Interviewer: What is the target?

Designer: An S1 motif domain-containing protein from Spirosomataceae, possibly just one domain of it. Every structure and effect described here is predicted by computer, not measured.

Interviewer: The target sequence is MTWQEAKKEYVIGQKIEGKVIYKAPFGDFIDLGVNQEFTVLIQIVDIFNMTEDNYKNKNYHPLGSIVSGIIIGFREHDKQIIFSQKT

The starting antibody Fv is VH: QVQLVQSGAEVKKPGSSVKVSCKASGYTFTSYYMHWVRQAPGQGLEWIGWIYPGLGITEYNEKFKGKATITADESTNTAYMELSSLRSEDTAVYYCARGSFDYGLDYWGQGTLVTVSS VL: DIQMTQSPSTLSASVGDRVTITCRSSQSFPPVIRNLFLEWYQQKPGKAPKLLIYKTSNLASGVPARFSGSGSGTEFTLTISSLQPDDFATYYCFQLFQTPSTFGQGTKVEVK

Predicted starting complex, target first:
Amino acid sequence: MTWQEAKKEYVIGQKIEGKVIYKAPFGDFIDLGVNQEFTVLIQIVDIFNMTEDNYKNKNYHPLGSIVSGIIIGFREHDKQIIFSQKT
Amino acid sequence: QVQLVQSGAEVKKPGSSVKVSCKASGYTFTSYYMHWVRQAPGQGLEWIGWIYPGLGITEYNEKFKGKATITADESTNTAYMELSSLRSEDTAVYYCARGSFDYGLDYWGQGTLVTVSS
Amino acid sequence: DIQMTQSPSTLSASVGDRVTITCRSSQSFPPVIRNLFLEWYQQKPGKAPKLLIYKTSNLASGVPARFSGSGSGTEFTLTISSLQPDDFATYYCFQLFQTPSTFGQGTKVEVK
Repeated sequence: MTWQEAKKEYVIGQKIEGKVIYKAPFGDFIDLGVNQEFTVLIQIVDIFNMTEDNYKNKNYHPLGSIVSGIIIGFREHDKQIIFSQKT
Repeated sequence: QVQLVQSGAEVKKPGSSVKVSCKASGYTFTSYYMHWVRQAPGQGLEWIGWIYPGLGITEYNEKFKGKATITADESTNTAYMELSSLRSEDTAVYYCARGSFDYGLDYWGQGTLVTVSS
Repeated sequence: DIQMTQSPSTLSASVGDRVTITCRSSQSFPPVIRNLFLEWYQQKPGKAPKLLIYKTSNLASGVPARFSGSGSGTEFTLTISSLQPDDFATYYCFQLFQTPSTFGQGTKVEVK
């Protein structure tokens, strides 16, 4: 799925679900299972029940786990969908 | 206009501690990371850690765990870094820098020289 | 930890020269985040560093077009197409995708 197709397929407020494929200090990248040519990111500020303890212990969203949330934005420059669990 | 204004230079004795401040203005303090970076005289840049003031979450370079403590006060828009058990090798300029995952470390404080001498 | 190694450590150049600085990471960046967290900074003596390039190739606000960045995998470059007097400085690469975030050791560009 291309970035242009993604912007037609998805809308702000839509629920999405995917697999964590990379964990960065500021959030997690997920795979929607659509052979995507774009990135999908949830930032640590948008993760439900994020605490300092959970962050330091890395016991949130293990690599390979399924996470879900609501699309909150499209970042055109990065070809990136941003979603949140705090809506 | 984003500004980061750091506290003034400090001269300290070995074994003491110092707390460097970084007062932020011109942006939403709780929505950006605040990084701390040091530069020893004639040396390169070294990342110490960051705080996300909106959540109070910190990350440290393991080298500085137990040496540096990073905090923030949302009521004054001020980030702090405390260095404990100072040694001569802690002599450096210490910078605060604002970061976001979008634009890197786009605004820097003027630096605070900490000198540790007997 | 990801070590960032710059070359050369010092570079002598003249105004008008094309300058290329290389930064090599000790690990490859994962494809999903490739090029998202590699940055370049300029620092002049007695001054704070200044952001030049973010996300490998994007110019920061107010940075002249003679600066460009590129790279992939483990190797990244900063290029100054025609060196100007204002460009004599030390340059650092920086990675943000893995803790601890790390700078390269720096490359000093000085007058020949």

Where does it sit?

Designer: Across an aromatic and aliphatic surface including Tyr22, Phe26, Phe29, Val45 and Tyr55, bordered by charged Lys58, Arg75 and Asp78. Numbering runs sequentially along each chain. Antibody residues carry VH or VL; the rest are the target's.

Interviewer: How does VH L55Y alter the interaction?

Designer: It is predicted to be greatly diminished. This CDR-H2 leucine rests against Val45, and with tyrosine no reliable placement emerges. The ring may be too bulky there.

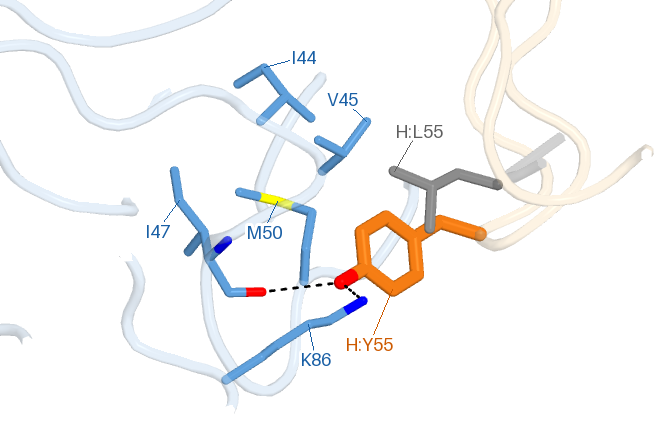
VH L55Y near Ile44 and Val45, with the old side chain gray, the new one orange and target residues blue. Only one of the repeated predictions is pictured each time, with dashes for its possible hydrogen bonds; the text counts only contacts that most of the models share.

Interviewer: Is VH L55Y/T58W with VL P30V/F37M beneficial, detrimental or neutral?

Designer: Strongly detrimental, by prediction, and the pose is again uncertain. In CDR-L1, VL Pro30 and VL Phe37 originally touch Tyr22 and Phe29. Since VH L55Y alone does similar damage, the other replacements can't be judged.

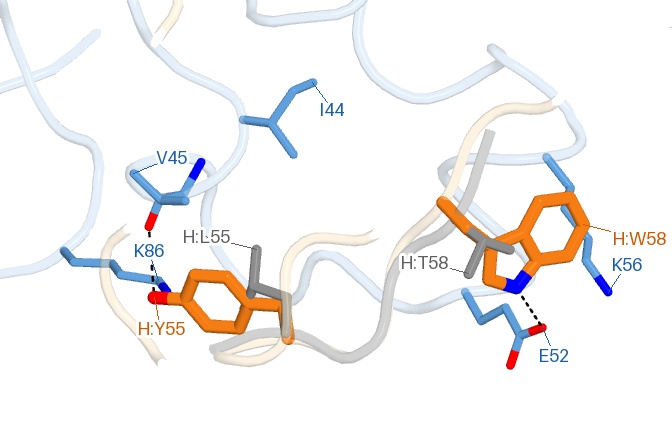
VH L55Y/T58W near Ile44, Val45, Glu52 and Lys56.

Interviewer: Would it bind better or worse after VH Y33F/D102G?

Designer: Far worse, the prediction says, with no dependable arrangement. VH Tyr33 only grazes Phe26 and Ile44, whereas VH Asp102 in CDR-H3 forms a salt bridge with Arg75. Removing that charge is a plausible cause, though it isn't isolated.

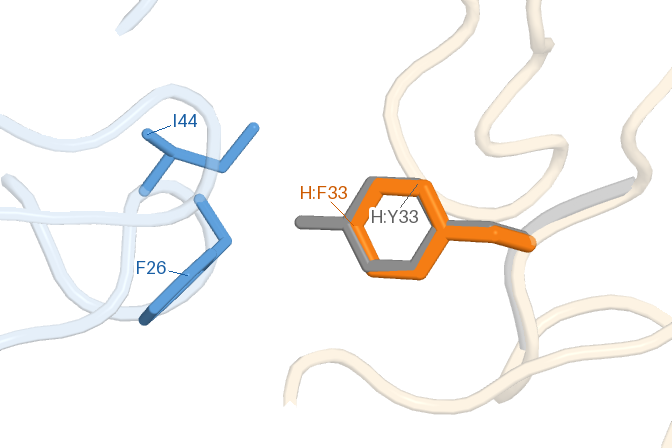
VH Y33F beside Phe26 and Ile44, laid onto the parent's pose.

Interviewer: What does VL R34Q/N58R do?

Designer: It enhances the modelled interaction and becomes the parent. VL position 34 has no steady contact either way. In CDR-L2, VL Arg58 stays against His77 without the asparagine's hydrogen bond, and VH Tyr33 settles onto Ile44. Nearby Asp78 may welcome the positive charge, but neither replacement is isolated.

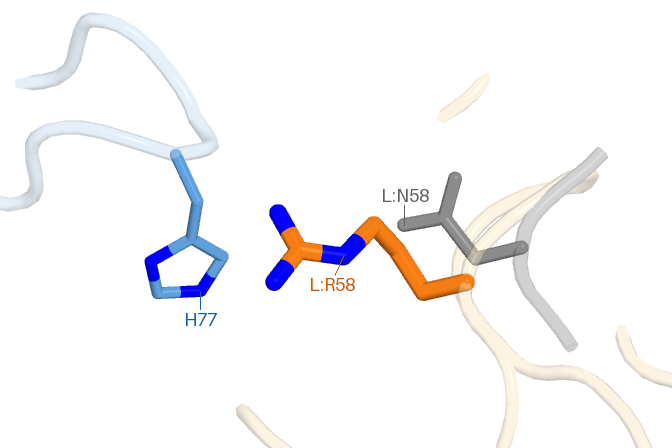
VL N58R beside His77.

Interviewer: How would you label VL F97R?

Designer: Detrimental, as computed. This CDR-L3 phenylalanine just brushes Pro25 in the parent. Arginine gains hydrogen bonds to Tyr22, but VH Thr58 loses its bond to Glu52 and VH Phe101 leaves Phe29. Local gains may come at the expense of the wider fit.

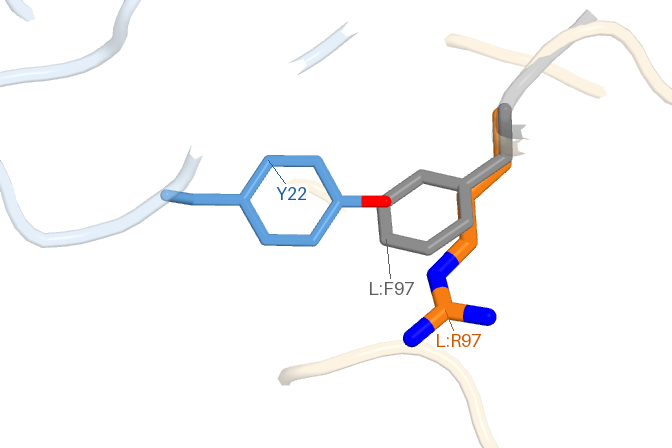
VL F97R beside Tyr22.

Interviewer: Better or worse with VL V32I/L96P?

Designer: Better, by prediction, so both carry forward. The longer VL Ile32 reaches Ile21 and Thr39, where valine only skims Thr39. VL Pro96 gives up leucine's contact with Phe26, but VL Phe97 takes it up, and VH Trp50 meets Pro25. This repacking seems to outweigh contacts lost at Phe29 and Leu41.

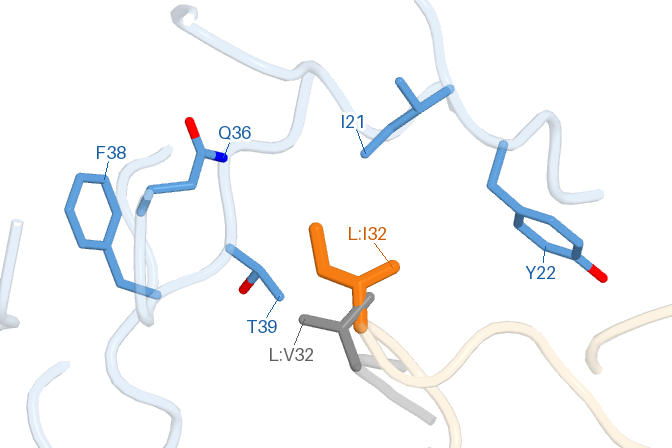
VL V32I near Ile21 and Thr39.

Interviewer: How does VL P96H/F97M change the interaction?

Designer: It is predicted to weaken sharply. The histidine scarcely reaches Pro25 and Phe26. The methionine keeps the backbone hydrogen bond to Tyr22 but lies against that residue instead of Phe26 and Phe29, while VH Tyr33 leaves Ile44. Either replacement could be responsible.

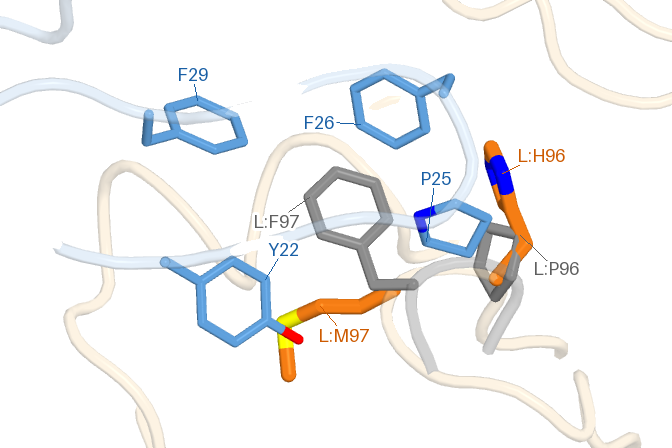
VL P96H/F97M near Tyr22, Pro25, Phe26 and Phe29.

Interviewer: Which label fits VH L55I with VL P96Y?

Designer: Detrimental, in the prediction. VH Ile55 meets Met50 where leucine meets Ile44. VL Tyr96 reaches Phe26, but VL Phe97 loses its backbone bond to Tyr22. Proline may hold CDR-L3 in a more suitable shape, though both chains change here.

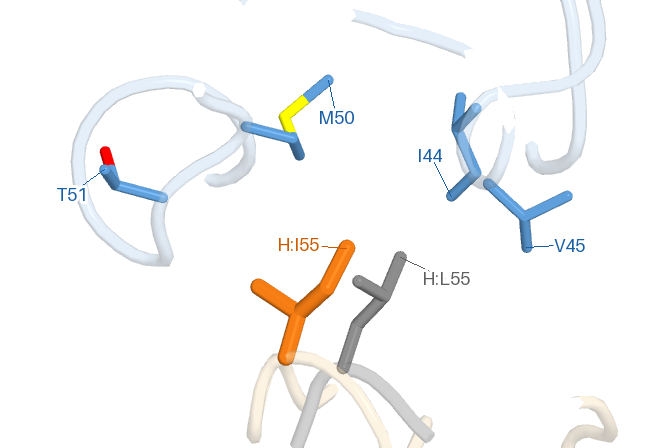
VH L55I near Ile44, Val45 and Met50.

Interviewer: Would VL F29I bind better or worse?

Designer: Better, as modelled, and it becomes the parent. This CDR-L1 position loses its own contact with Tyr22, yet VL Phe97 now leans on Tyr22 and VL Leu36 regains the target's Phe29. The smaller side chain may let its neighbours settle.

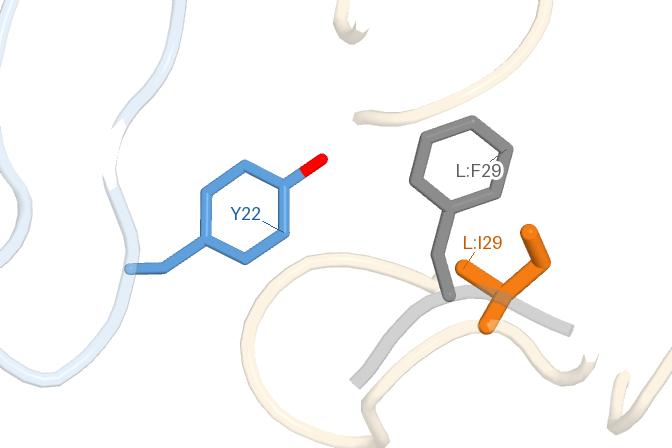
VL F29I near Tyr22.

Interviewer: What is the effect of VH I57V with VL I33Q/K55S/F97E?

Designer: A much diminished predicted interaction, with no trustworthy pose. VL Ile33 and VL Phe97, both covering Tyr22 and Phe29, turn polar. VL Lys55's salt bridge to Asp78 goes, and VH Ile57, against Met50, Thr51 and Tyr55, shrinks. Any of these could hurt.

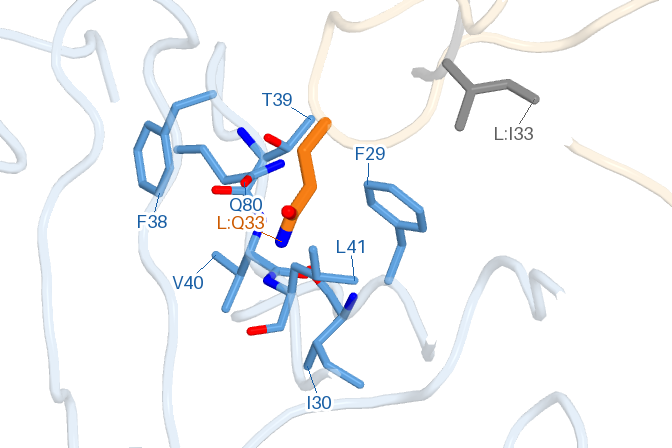
VL I33Q near Phe29, Phe38 and Thr39, laid onto the parent's pose.

Interviewer: What label does VL I32K/I33Y/L36M/F97K get?

Designer: Strongly detrimental, by prediction. VL Tyr33 spreads its contacts further, but VL Lys32 hardly holds Ile21 and VL Met36 lets go of Phe29. VL Lys97 lies among the aromatic rings without the backbone bond to Tyr22. Charges probably suit this greasy patch poorly.

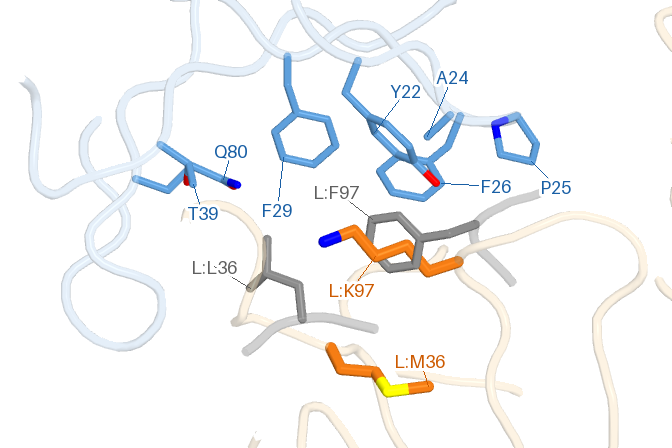
VL L36M/F97K near Tyr22, Phe26 and Phe29.

Interviewer: Better or worse after VH Y33H/I57S/T58E with VL P30K?

Designer: Much worse, as computed, and the placement is unreliable. The replacements disturb packing on Phe26, Ile44, Met50, Tyr55 and Tyr22. VH Glu58 also puts an acid where threonine's backbone bonds to Glu52, which could be repulsive.

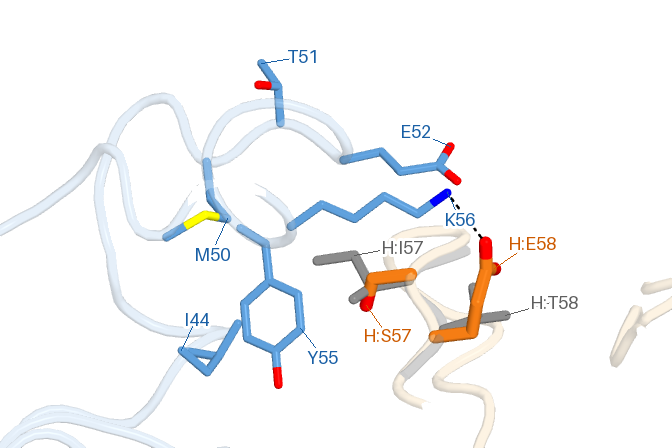
VH I57S/T58E near Met50, Glu52 and Tyr55.

Interviewer: How does VH Y33F/S100G with VL F97M/T99R alter things?

Designer: The predicted interaction is enhanced, making this the parent. VL Thr99 only skims Pro25, whereas arginine lies along Pro25, Tyr55 and Lys58 and hydrogen-bonds to Tyr55 and Tyr60. That may offset its closeness to positive Lys58, which loses its salt bridge with VH Glu59.

VH Phe33 and VL Met97 keep most of their predecessors' contacts, so both are tolerated in this setting. VH Gly100 makes no steady contact, but neighbouring VH Phe101 gains Gln43, Ile44 and Val45. No single replacement can take the credit.

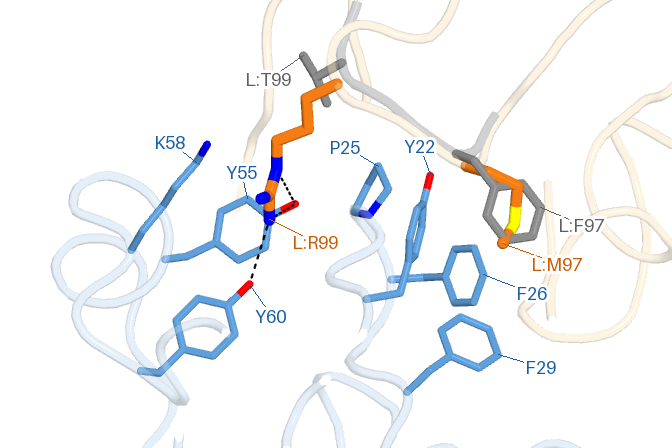
VL F97M/T99R near Tyr22, Phe26, Tyr55, Lys58 and Tyr60.

Interviewer: Is VH F33A with VL I33L/L36E/R58L beneficial, detrimental or neutral?

Designer: Heavily detrimental in the prediction, and the pose shifts. VH Ala33 can't reach Phe26 or Ile44, VL Leu33 moves from Tyr22 and Phe29 to Phe38 and Thr39, and VL Glu36 leaves Phe29. VL Leu58 also forfeits the bonds arginine makes in this parent, to His77's backbone and Asp78.

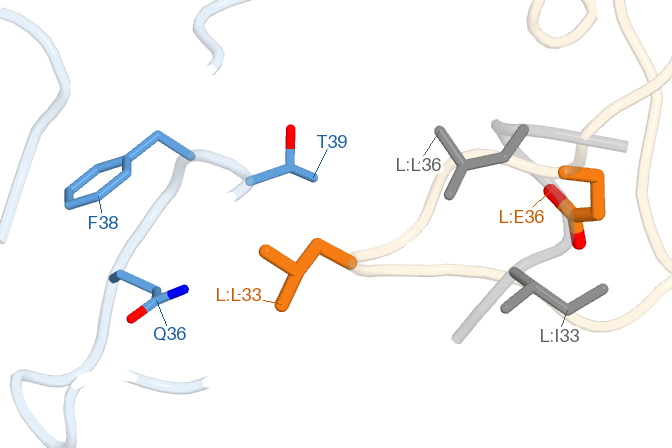
VL I33L/L36E near Gln36, Phe38 and Thr39, with the parent laid onto the new pose.

Interviewer: Would VH F33R/Y52A bind better or worse?

Designer: Far worse, as modelled. VH Arg33 keeps Phe26 but loses Ile44, and VH Ala52 lacks the tyrosine's contact with Val45. That hydrophobic stretch of helix seems to need the cover these rings provide.

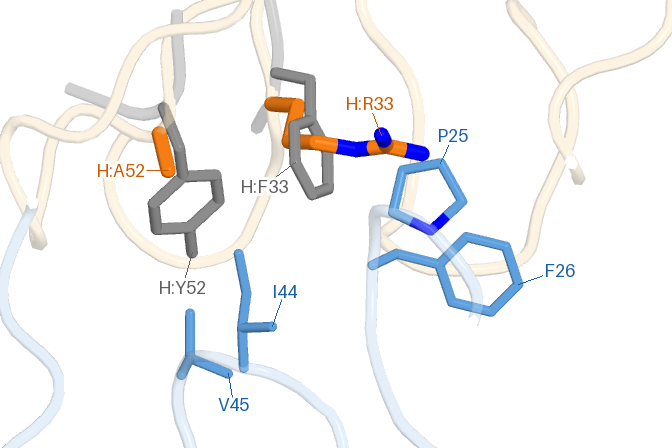
VH F33R/Y52A near Phe26, Ile44 and Val45.

Interviewer: What does VL P30R/I32M/I33L/R99I do?

Designer: It greatly diminishes the computed interaction. VL Arg30 and VL Leu33 no longer hold Tyr22, and VL Met32 trades Thr39 for Ile21. VL Ile99 keeps only Pro25, having no side-chain donor for Tyr55 or Tyr60. VH Glu59's salt bridge returns, apparently without compensating.

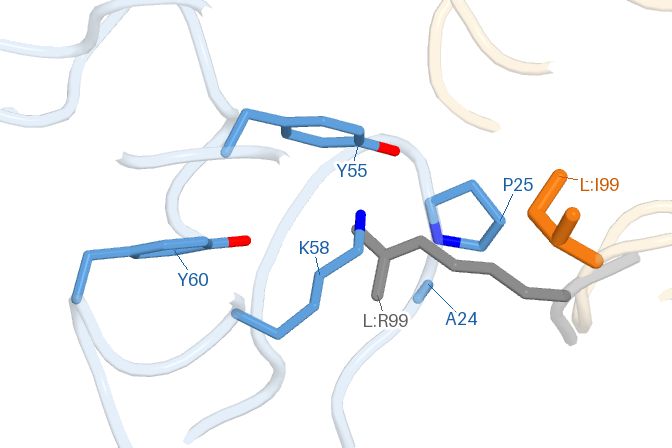
VL R99I near Pro25, Tyr55, Lys58 and Tyr60.

Interviewer: And the label for VL I33R/M97F?

Designer: Strongly detrimental, by prediction, with no convincing placement. Earlier parents accommodate VL Phe97, so suspicion falls on arginine replacing the isoleucine against Tyr22 and Phe29.

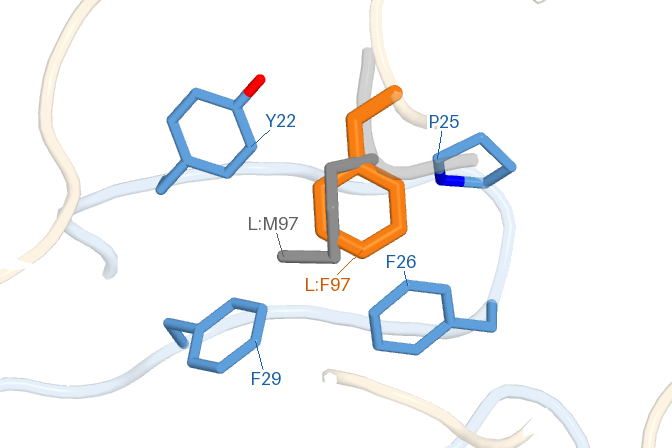
VL M97F near Tyr22, Phe26 and Phe29.

Interviewer: Better or worse after VH D102E?

Designer: Neither; predicted binding is similar, and the parent stays. Glutamate keeps the salt bridge to Arg75 and the like-charge approach to Asp78, so the extra length seems to matter little.

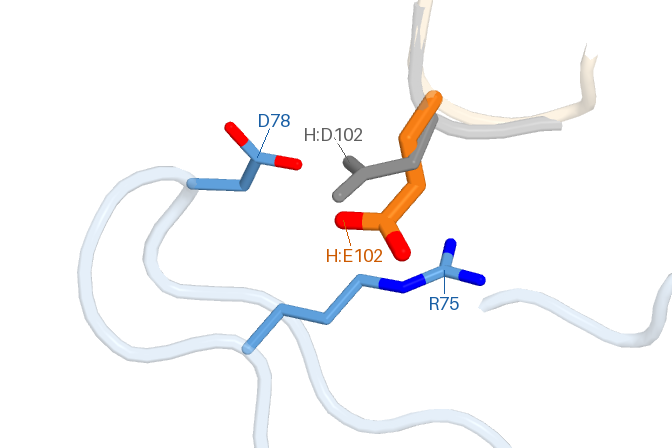
VH D102E near Arg75 and Asp78.

Interviewer: Which design is best overall?

Designer: The one carrying VH Y33F/S100G and VL F29I/V32I/R34Q/N58R/L96P/F97M/T99R. It is predicted to bind far better than the start, with a confidently modelled interface.

Its sequence is VH: QVQLVQSGAEVKKPGSSVKVSCKASGYTFTSYFMHWVRQAPGQGLEWIGWIYPGLGITEYNEKFKGKATITADESTNTAYMELSSLRSEDTAVYYCARGGFDYGLDYWGQGTLVTVSS VL: DIQMTQSPSTLSASVGDRVTITCRSSQSIPPIIQNLFLEWYQQKPGKAPKLLIYKTSRLASGVPARFSGSGSGTEFTLTISSLQPDDFATYYCFQPMQRPSTFGQGTKVEVK

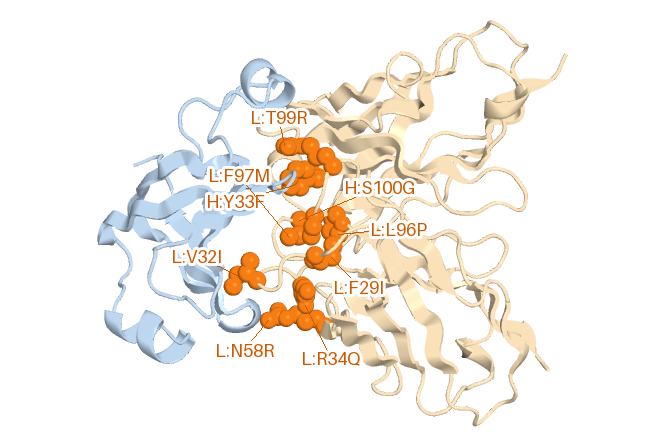
The whole final complex, with the target pale blue, the binder pale orange and side chains that differ from the start as orange spheres.

Interviewer: What does this target want from a binder?

Designer: The predictions favor a hydrophobic centre. VH Phe33, VH Tyr52, VH Leu55 and VH Phe101 together cover Phe26, Ile44 and Val45, while VH Trp50 and VH Ile57 meet Tyr55. VL Pro30, VL Ile33, VL Leu36 and methionine or phenylalanine at VL position 97 cover Tyr22 and Phe29.

Around it they favor polar partners: either acid at VH position 102 for Arg75, VL Lys55 and VL Arg58 for Asp78, and VL Arg99 for Tyr55 and Tyr60.

They disfavor tyrosine at VH position 55, charged residues at VL position 97, and designs that strip or charge the central hydrophobic side chains. Most of that evidence comes from combined replacements, so it supports the pattern more firmly than any single choice.